Substitutions in a minibinder against an SprT-like domain-containing protein

The target was an SprT-like domain-containing protein from the Patescibacteria group: MKIVFSYSPIEELKEAASLVLHKQEYAHLRSVVWPSVSRFISFDRNANKEIKRLESIWLRVANDTNQAFHDLSIKDLGNVTCYVHGISCEGWFNVNKNAIHVRTTNVVNNDERELIETIIHELLHLATYRQELTYEQREKIVDEYLNKPQFKKILGRT

The starting design was a 65-residue minibinder: MDIKPVNAGNAIAGFEIYVPSLESDATVYVFKNGSLDVEAPDRDLTDEEKRKIKRYVLRLARHLR

Backbone model:
């Protein structure tokens, strides 16, 4: 598989609108999912820098990640788009677009190891997605793969 | 999924949730700078367990849609 890192103002606006629409569900996490107003406005200007940062980080683990997918017989995703974000959750995915989404500016994903884990977590969601499963069942499948030696080695988790 | 508010003390929000991967409840405190602090009712959490709870909480908002 190959990942193309991208910034889409439209995808960022969709996510901002979703946070507003679901403000009750985010009430306990408001300060986490929303940056300061100045950081939100400036993220568009910094997006190319974040893309280059993610490309550099991913380059270091891409071959090992592809090998882990192959060794574990995980579905090859082909070309995946990774959208970068300045708001919302640490990561999410869209099966219909073969896309993942990663927030690069939160207290978790500012660590390179955690950022790599977020990317791989969302890739595993794309590769193992079954519509009939519950959220908890899908998370369990992904967590089981992340606990395999092939992924623990990449993530430095023992 | 059950999220129960608790007294936040010096945090701007506090809540209790069940964390399936740990098979345990956790209390989560949210601070103004966006950081999280986590605890369990009956034991100390390791740094790795705290990390997993924080990640679970940050993903949870996507699930509610």
């Amino acid at each position: 598989m190959k990942i193309v890192f991208s910034y889409s103002p439209i995808e960022e606006l969709k996510e901002a609108a979703s946070l507003v629409l679901h403000k009750q569900e985010y009430a306990h996490l408001r300060s986490v999912v929303w940056p300061s107003v100045s950081r939100f406005i400036s993220f568009d200007r910094n997006a190319n820098k974040e893309i280059k940062r993610l490309e550099s980080i991913w380059l270091r683990v891409a071959n090992d990640t592809n090998q882990a997918f192959h060794d574990l017989s995980i579905k090859d995703l082909g070309n995946v788009t990774c959208y970068v974000h300045g708001i919302s959750c640490e990561g999410w995915f869209n099966v219909n677009k073969n896309a993942i989404h990663v927030r690069t500016t939160n207290v978790v994903n500012n660590d390179e190891r955690e950022l790599i884990e977020t990317i791989i977590h969302e890739l595993l969601h794309l590769a193992t997605y079954r519509q009939e499963l519950t959220y908890e069942q899908r998370e369990k499948i992904v967590d089981e793969y992340l606990n395999k030696p092939q992924f623990k080695k990449i993530l430095g988790r023992t | 999924m059950d999220i129960k508010p608790v007294n936040a003390g010096n945090a701007i929000a506090g809540f209790e949730i069940y964390v399936p991967s740990l098979e345990s409840d956790a209390t989560v405190y949210v601070f103004k700078n966006g950081s999280l602090d986590v605890e369990a009712p009956d034991r100390d959490l390791t740094d790795e367990e705290k990390r997993k709870i924080k990640r679970y909480v940050l993903r949870l908002a996507r699930h509610l849609r």

At the site, the binder's helix set R51, R55 and R59 against an acidic patch formed by target E90, E114 and E117. Binder P5, F15 and V30 met a second patch at target H28, L29 and V32. All structures and binding outcomes were predicted in silico, not measured.

The A13S/L58R mutant was predicted to outperform the starting design as a binder and became the running best. In the binder's first strand, S13 hydrogen-bonded to the backbone of target H28, where alanine had made no steady contact. In the helix, R58 kept leucine's packing on target E90 and V108, reached V32 and formed a salt bridge with E90. Either new polar contact could have supplied the gain.

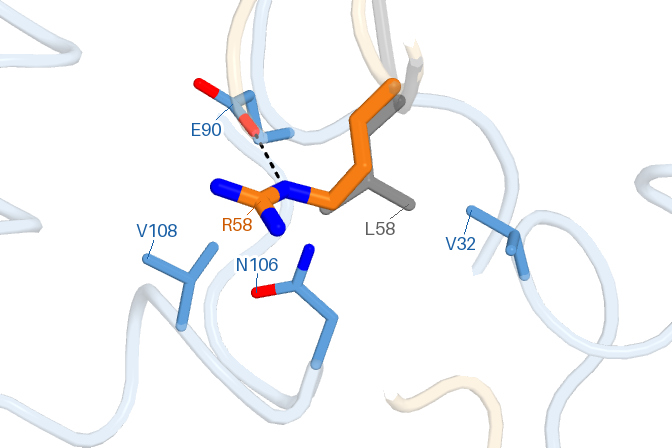
L58R beside target V32, E90 and V108, with the old side chain gray, the new one orange and target residues blue. In every panel, a dashed line is a polar contact in that particular model; some don't hold up in repeat predictions, and the text doesn't count them.

Predicted binding after G34L/K52N was far worse than that of the running best. G34, in the binder's third strand, had only grazed target S31, V32 and V107, as helical K52 had target N147. The mutant could not be placed reliably, and those light contacts did not explain why.

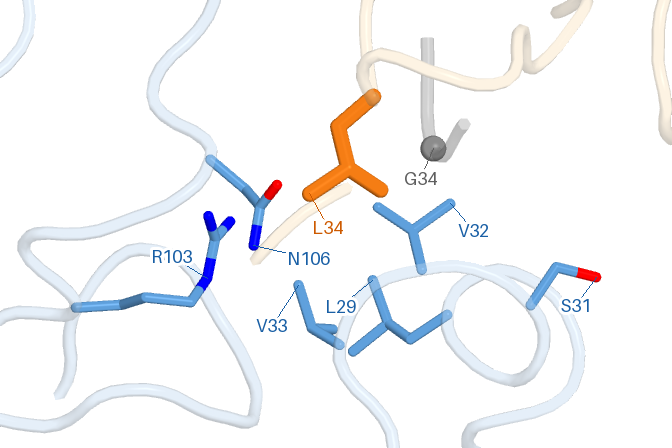
G34L with target L29, S31, V32 and V33.

The modelled interaction of the R59I mutant lost much strength against the running best. The helix arginine had packed against target E90 and H121 and paired with E139, whereas isoleucine yielded no dependable complex. A short, branched hydrocarbon probably could not replace a long cation in these acidic surroundings.

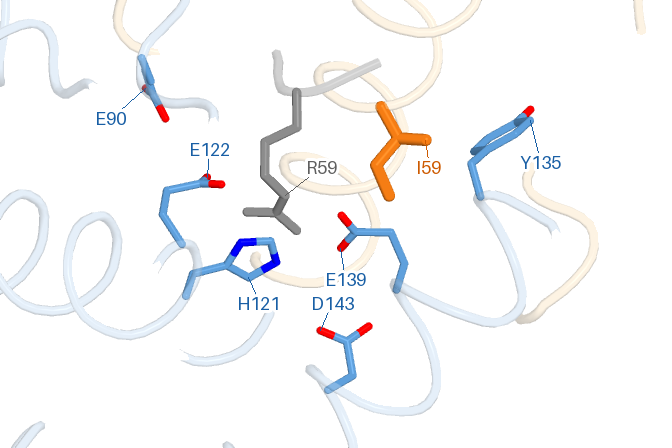
R59I with target E90, H121 and E139.

Adding A61P was predicted to make binding tighter, and the substitution was carried forward. Alanine at this position, late in the binder's helix, had touched target Y26 and hydrogen-bonded to it through the backbone. Proline kept both contacts and also reached target L29, V33 and C89, suggesting that its ring filled a hydrophobic hollow more completely.

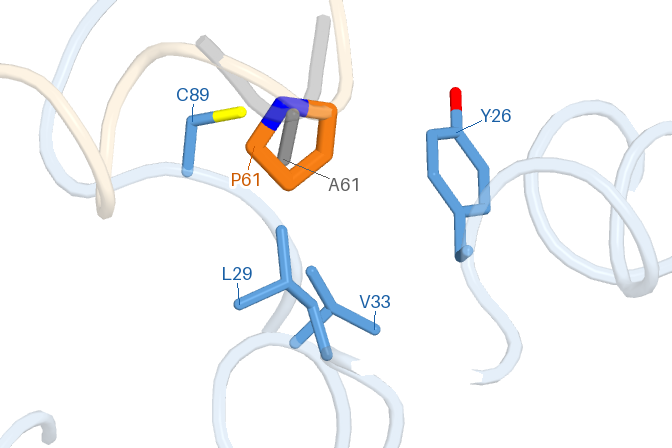
A61P with target Y26, L29, V33 and C89.

With G34L alone, the running best remained by far the better predicted binder. Leucine, like glycine, only skirted target S31 and V32, but the hydrogen bonds from binder S13 to target H28 and from the backbone of binder F31 to target S31 disappeared. Glycine's small size or backbone freedom may have let the binder's sheet settle against this patch.

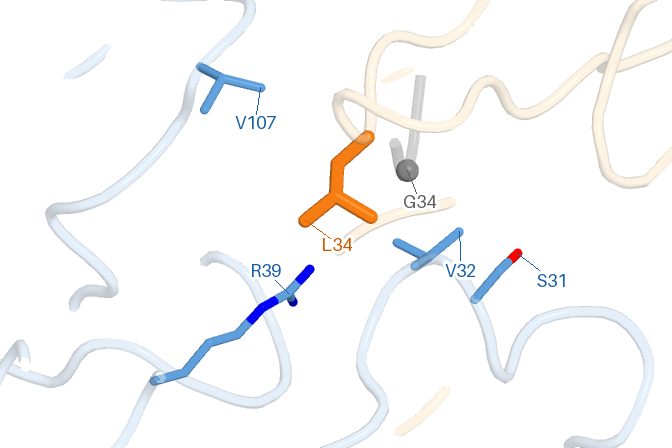
G34L with target S31, V32, R39 and V107.

Computed binding after R58L/R65Q was worse than that of the running best. L58 still lay against target E90 but gave up the salt bridge and the contact with V108. At the binder's C terminus, R65 had hydrogen-bonded to target S18 and rested on H22 and Y26, whereas glutamine scarcely reached S18. Losing either arginine could have caused the decline.

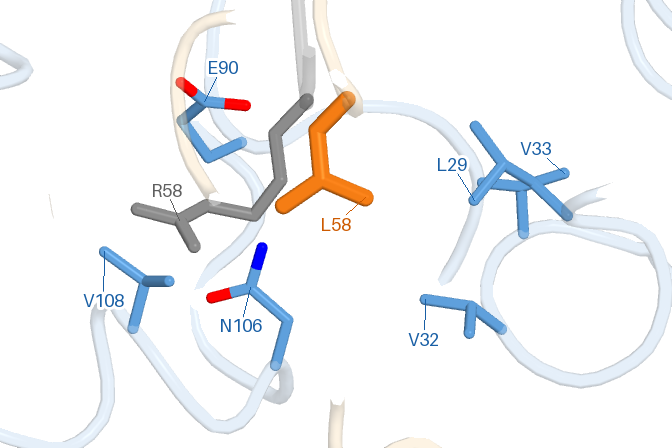
R58L with target V32, E90 and V108.

The R58E mutant made a much weaker predicted interaction than the running best. Glutamate exchanged the salt bridge with target E90 for one with R103, and the binder shifted, breaking the pairing of its R59 with target E139. A backbone hydrogen bond to E90 did not compensate. Position 58 thus appeared to prefer a positive charge beside that glutamate.

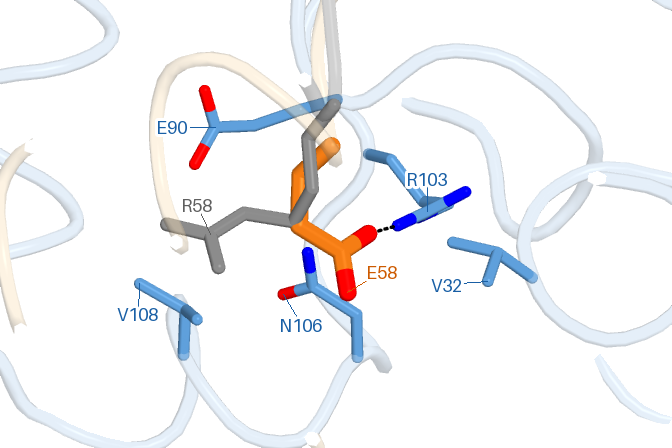
R58E with target E90, R103 and V108.

Introducing V30P/Y56D was expected to weaken binding greatly. V30, in the binder's second strand, had lightly touched target H28, L29, S31 and V32, and helical Y56 had leaned on target Y135. No credible binding mode emerged for the mutant. Proline may have disrupted the strand, or aspartate may have been repelled by the acidic surface.

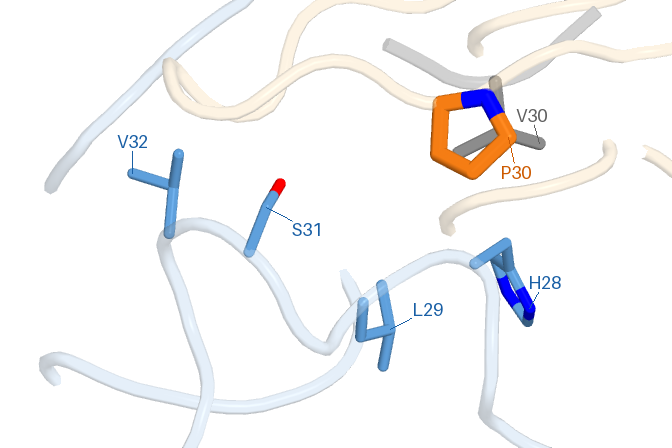
V30P with target H28, L29, S31 and V32.

With I3L/S21M, the design surpassed the running best in predicted binding and replaced it. Both loop positions turned marginal contacts into packing, L3 against target H28 and M21 against target D143, and binder K52 gained a salt bridge with D143. Leucine's different branching and methionine's length may have closed gaps at the edges of the interface, although neither was tested alone.

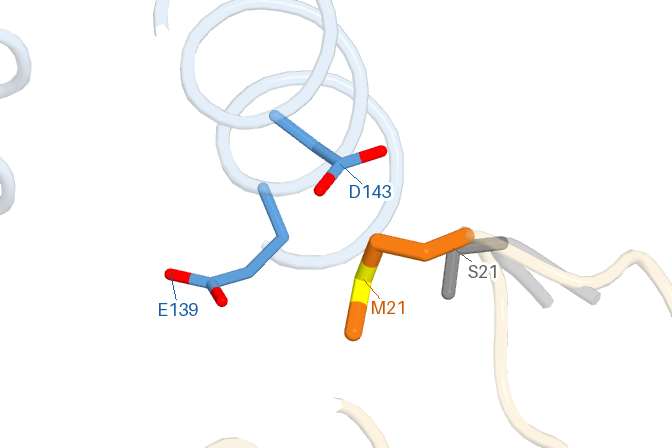
S21M with target E139 and D143.

Modelled binding after M21Y/L60W fell far below that of the running best. Y21 lost methionine's contact with target D143, while W60 in the helix pressed on target H28, where leucine had only brushed L29. The binder moved, and its P5, S13 and F15 lost contacts with target H28 and L29. One or both bulky rings probably displaced it.

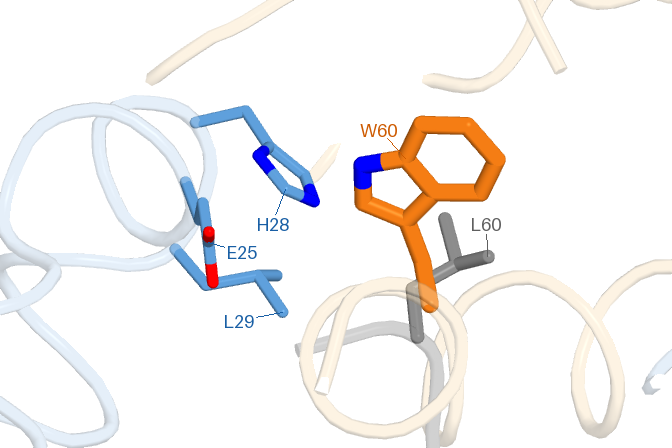
L60W with target E25, H28 and L29.

The computed interaction of the P5Y/Y56I mutant lost considerable strength against the running best. Y5, in the binder's N-terminal loop, met target H28 as proline had, but binder L3 lost its hold there. I56 kept none of tyrosine's packing on target Y135 and E139, and binder P20 and M21 parted from target E136 and D143. Crowding at position 5 and lost reach at position 56 were both plausible causes.

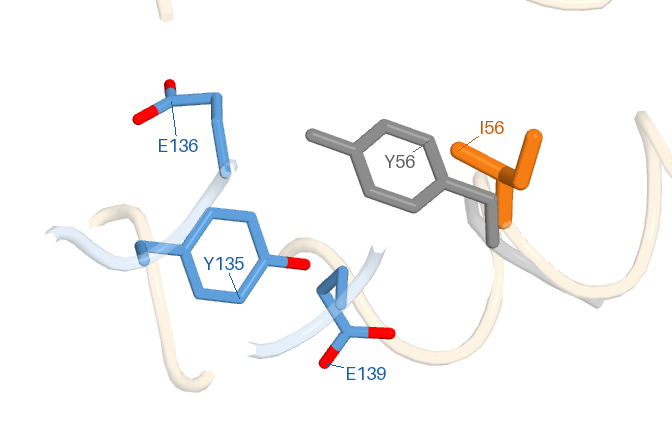
Y56I with target Y135, E136 and E139.

Adding R62K/R65K left predicted binding about the same, and the pair was not retained. K62, near the end of the helix, preserved the salt bridge with target E15 and the packing on C89 and W92, so another long cation seemed adequate there. K65 gave up arginine's contacts with target E15, S18, H22 and Y26, which suggested that they were dispensable in this mutant.

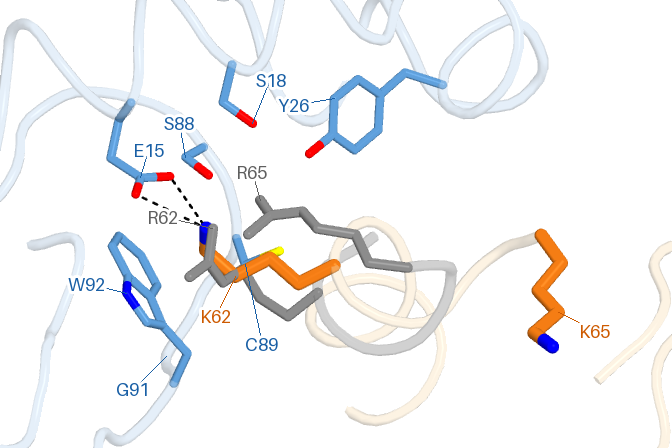
R62K/R65K with target E15, S18, Y26, C89 and W92.

Against K52A/R62M, the running best was predicted to be much the better binder. Alanine removed the salt bridge from binder K52 to target D143 and its hydrogen bond to N147. Methionine still covered target C89 and W92 but could not pair with E15. Each substitution removed a charge pair, and their effects could not be separated.

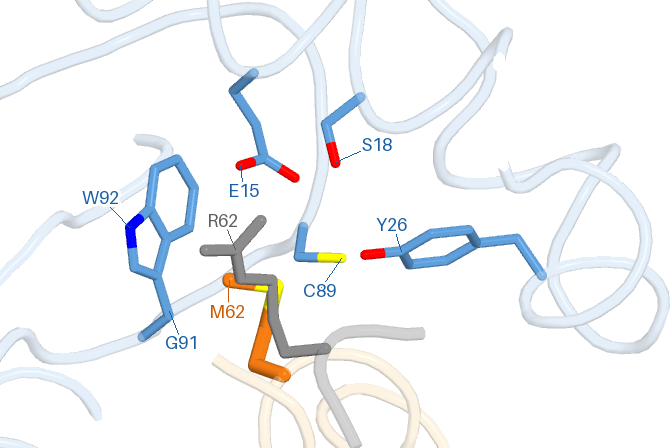
R62M with target E15, C89 and W92.

Predicted binding after D2K/I12L was better than that of the running best, and both substitutions were kept. Loop position 2 had no steady target contact before or after, and strand position 12 still only grazed target S31, so their own contacts did not explain the gain. Elsewhere, binder R58 regained target V32 and binder L60 met target Y135. A more positive net charge might have suited the acidic site.

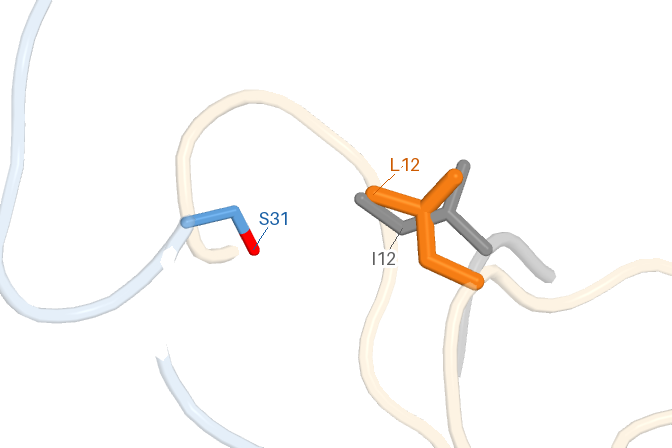
I12L with target S31.

The F15D/E48R mutant's predicted interaction was far weaker than that of the running best. F15, in the binder's first strand, had covered target H28 and L29, and helical E48 had lain just within reach of target R157. No reliable complex was obtained. Loss of the aromatic packing or repulsion between the arginines could have been responsible.

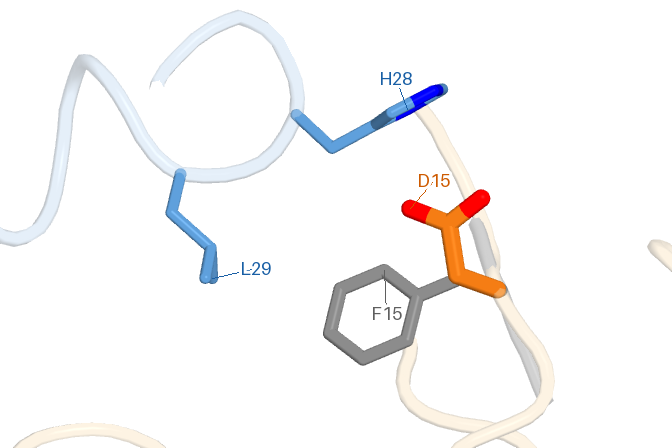
F15D laid onto the earlier design's pose, with target H28 and L29.

Introducing R59E was predicted to make binding much weaker. Arginine had formed salt bridges with target E90 and E139 and a hydrogen bond with H121, whereas glutamate sat close to the like charges of E90, E122 and E139. Together with R59I, this pointed to a need for positive charge at this position.

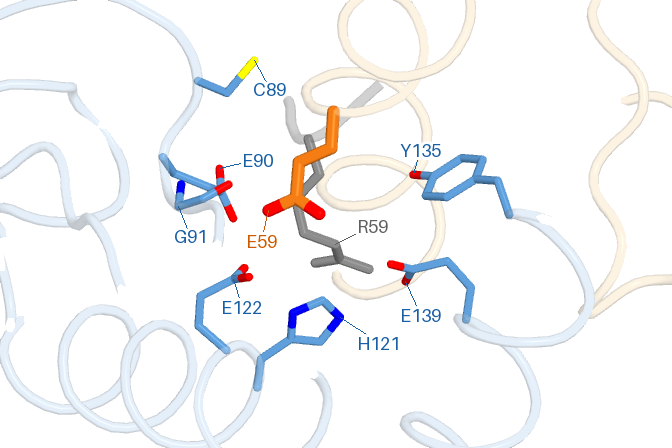
R59E with target E90, H121, E122 and E139.

With F31H/R55Y, the running best stayed well ahead in modelled binding. H31, in the binder's second strand, preserved the backbone hydrogen bond to target S31. In the helix, Y55 kept a hydrogen bond to target T118 and lay against H121, but forfeited arginine's salt bridges with E90, E114 and E117. That loss seemed the likelier cause of the large drop, although R55Y was not isolated.

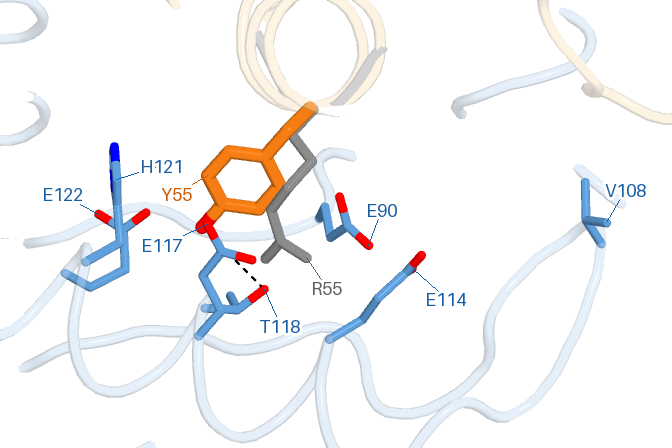
R55Y with target E90, E114, E117, T118 and H121.

Computed binding after R58I/R59I was far worse than that of the running best. Both helix arginines had paired with target E90, and R59 also with E139; without them the binder had no convincing placement. Because R59I alone had done the same on an earlier design, the contribution of R58I remained unknown.

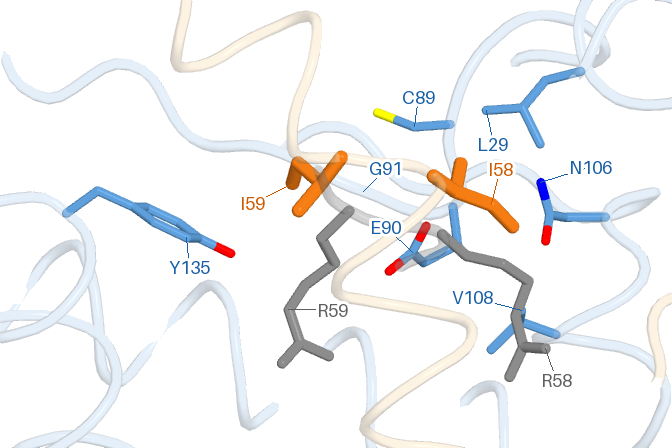
R58I/R59I with target E90, V108 and Y135.

The best design overall carried D2K/I3L/I12L/A13S/S21M/L58R/A61P and was predicted to bind far better than the start, with a confidently modelled interface: MKLKPVNAGNALSGFEIYVPMLESDATVYVFKNGSLDVEAPDRDLTDEEKRKIKRYVRRLPRHLR

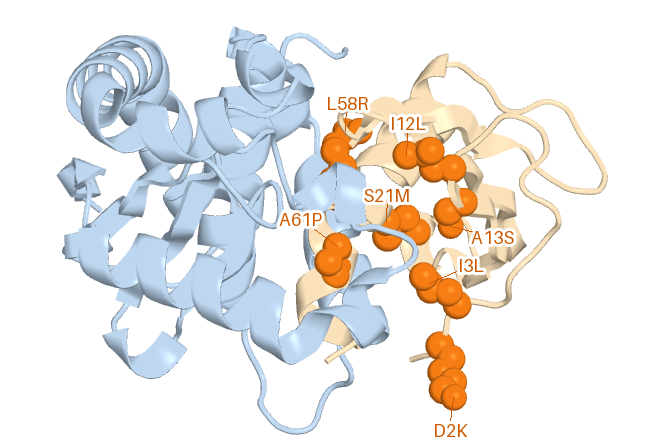
The final complex, with the target pale blue, the binder pale orange and side chains that differ from the start as orange spheres.

The predictions favored a binder helix presenting long, positive side chains to the target's acidic surface. The evidence was clearest for R59, facing target E90 and E139, and R58, facing target E90 and V108. Paired substitutions also supported R55 among target E90, E114 and E117, K52 beside target D143, and arginine or lysine at position 62 beside target E15.

Around these charges, the predictions favored a close fit, with P61 against target Y26, L29, V33 and C89, and glycine at position 34 beside target S31. With less certainty, they favored binder L3, P5, S13 and F15 around target H28, an aromatic Y56 on target Y135, and a flexible M21 at target D143. They disfavored acidic or aliphatic residues at positions 58 and 59 and bulk at position 34, as well as mutants that put large rings at positions 5, 21 and 60 or proline in the second strand.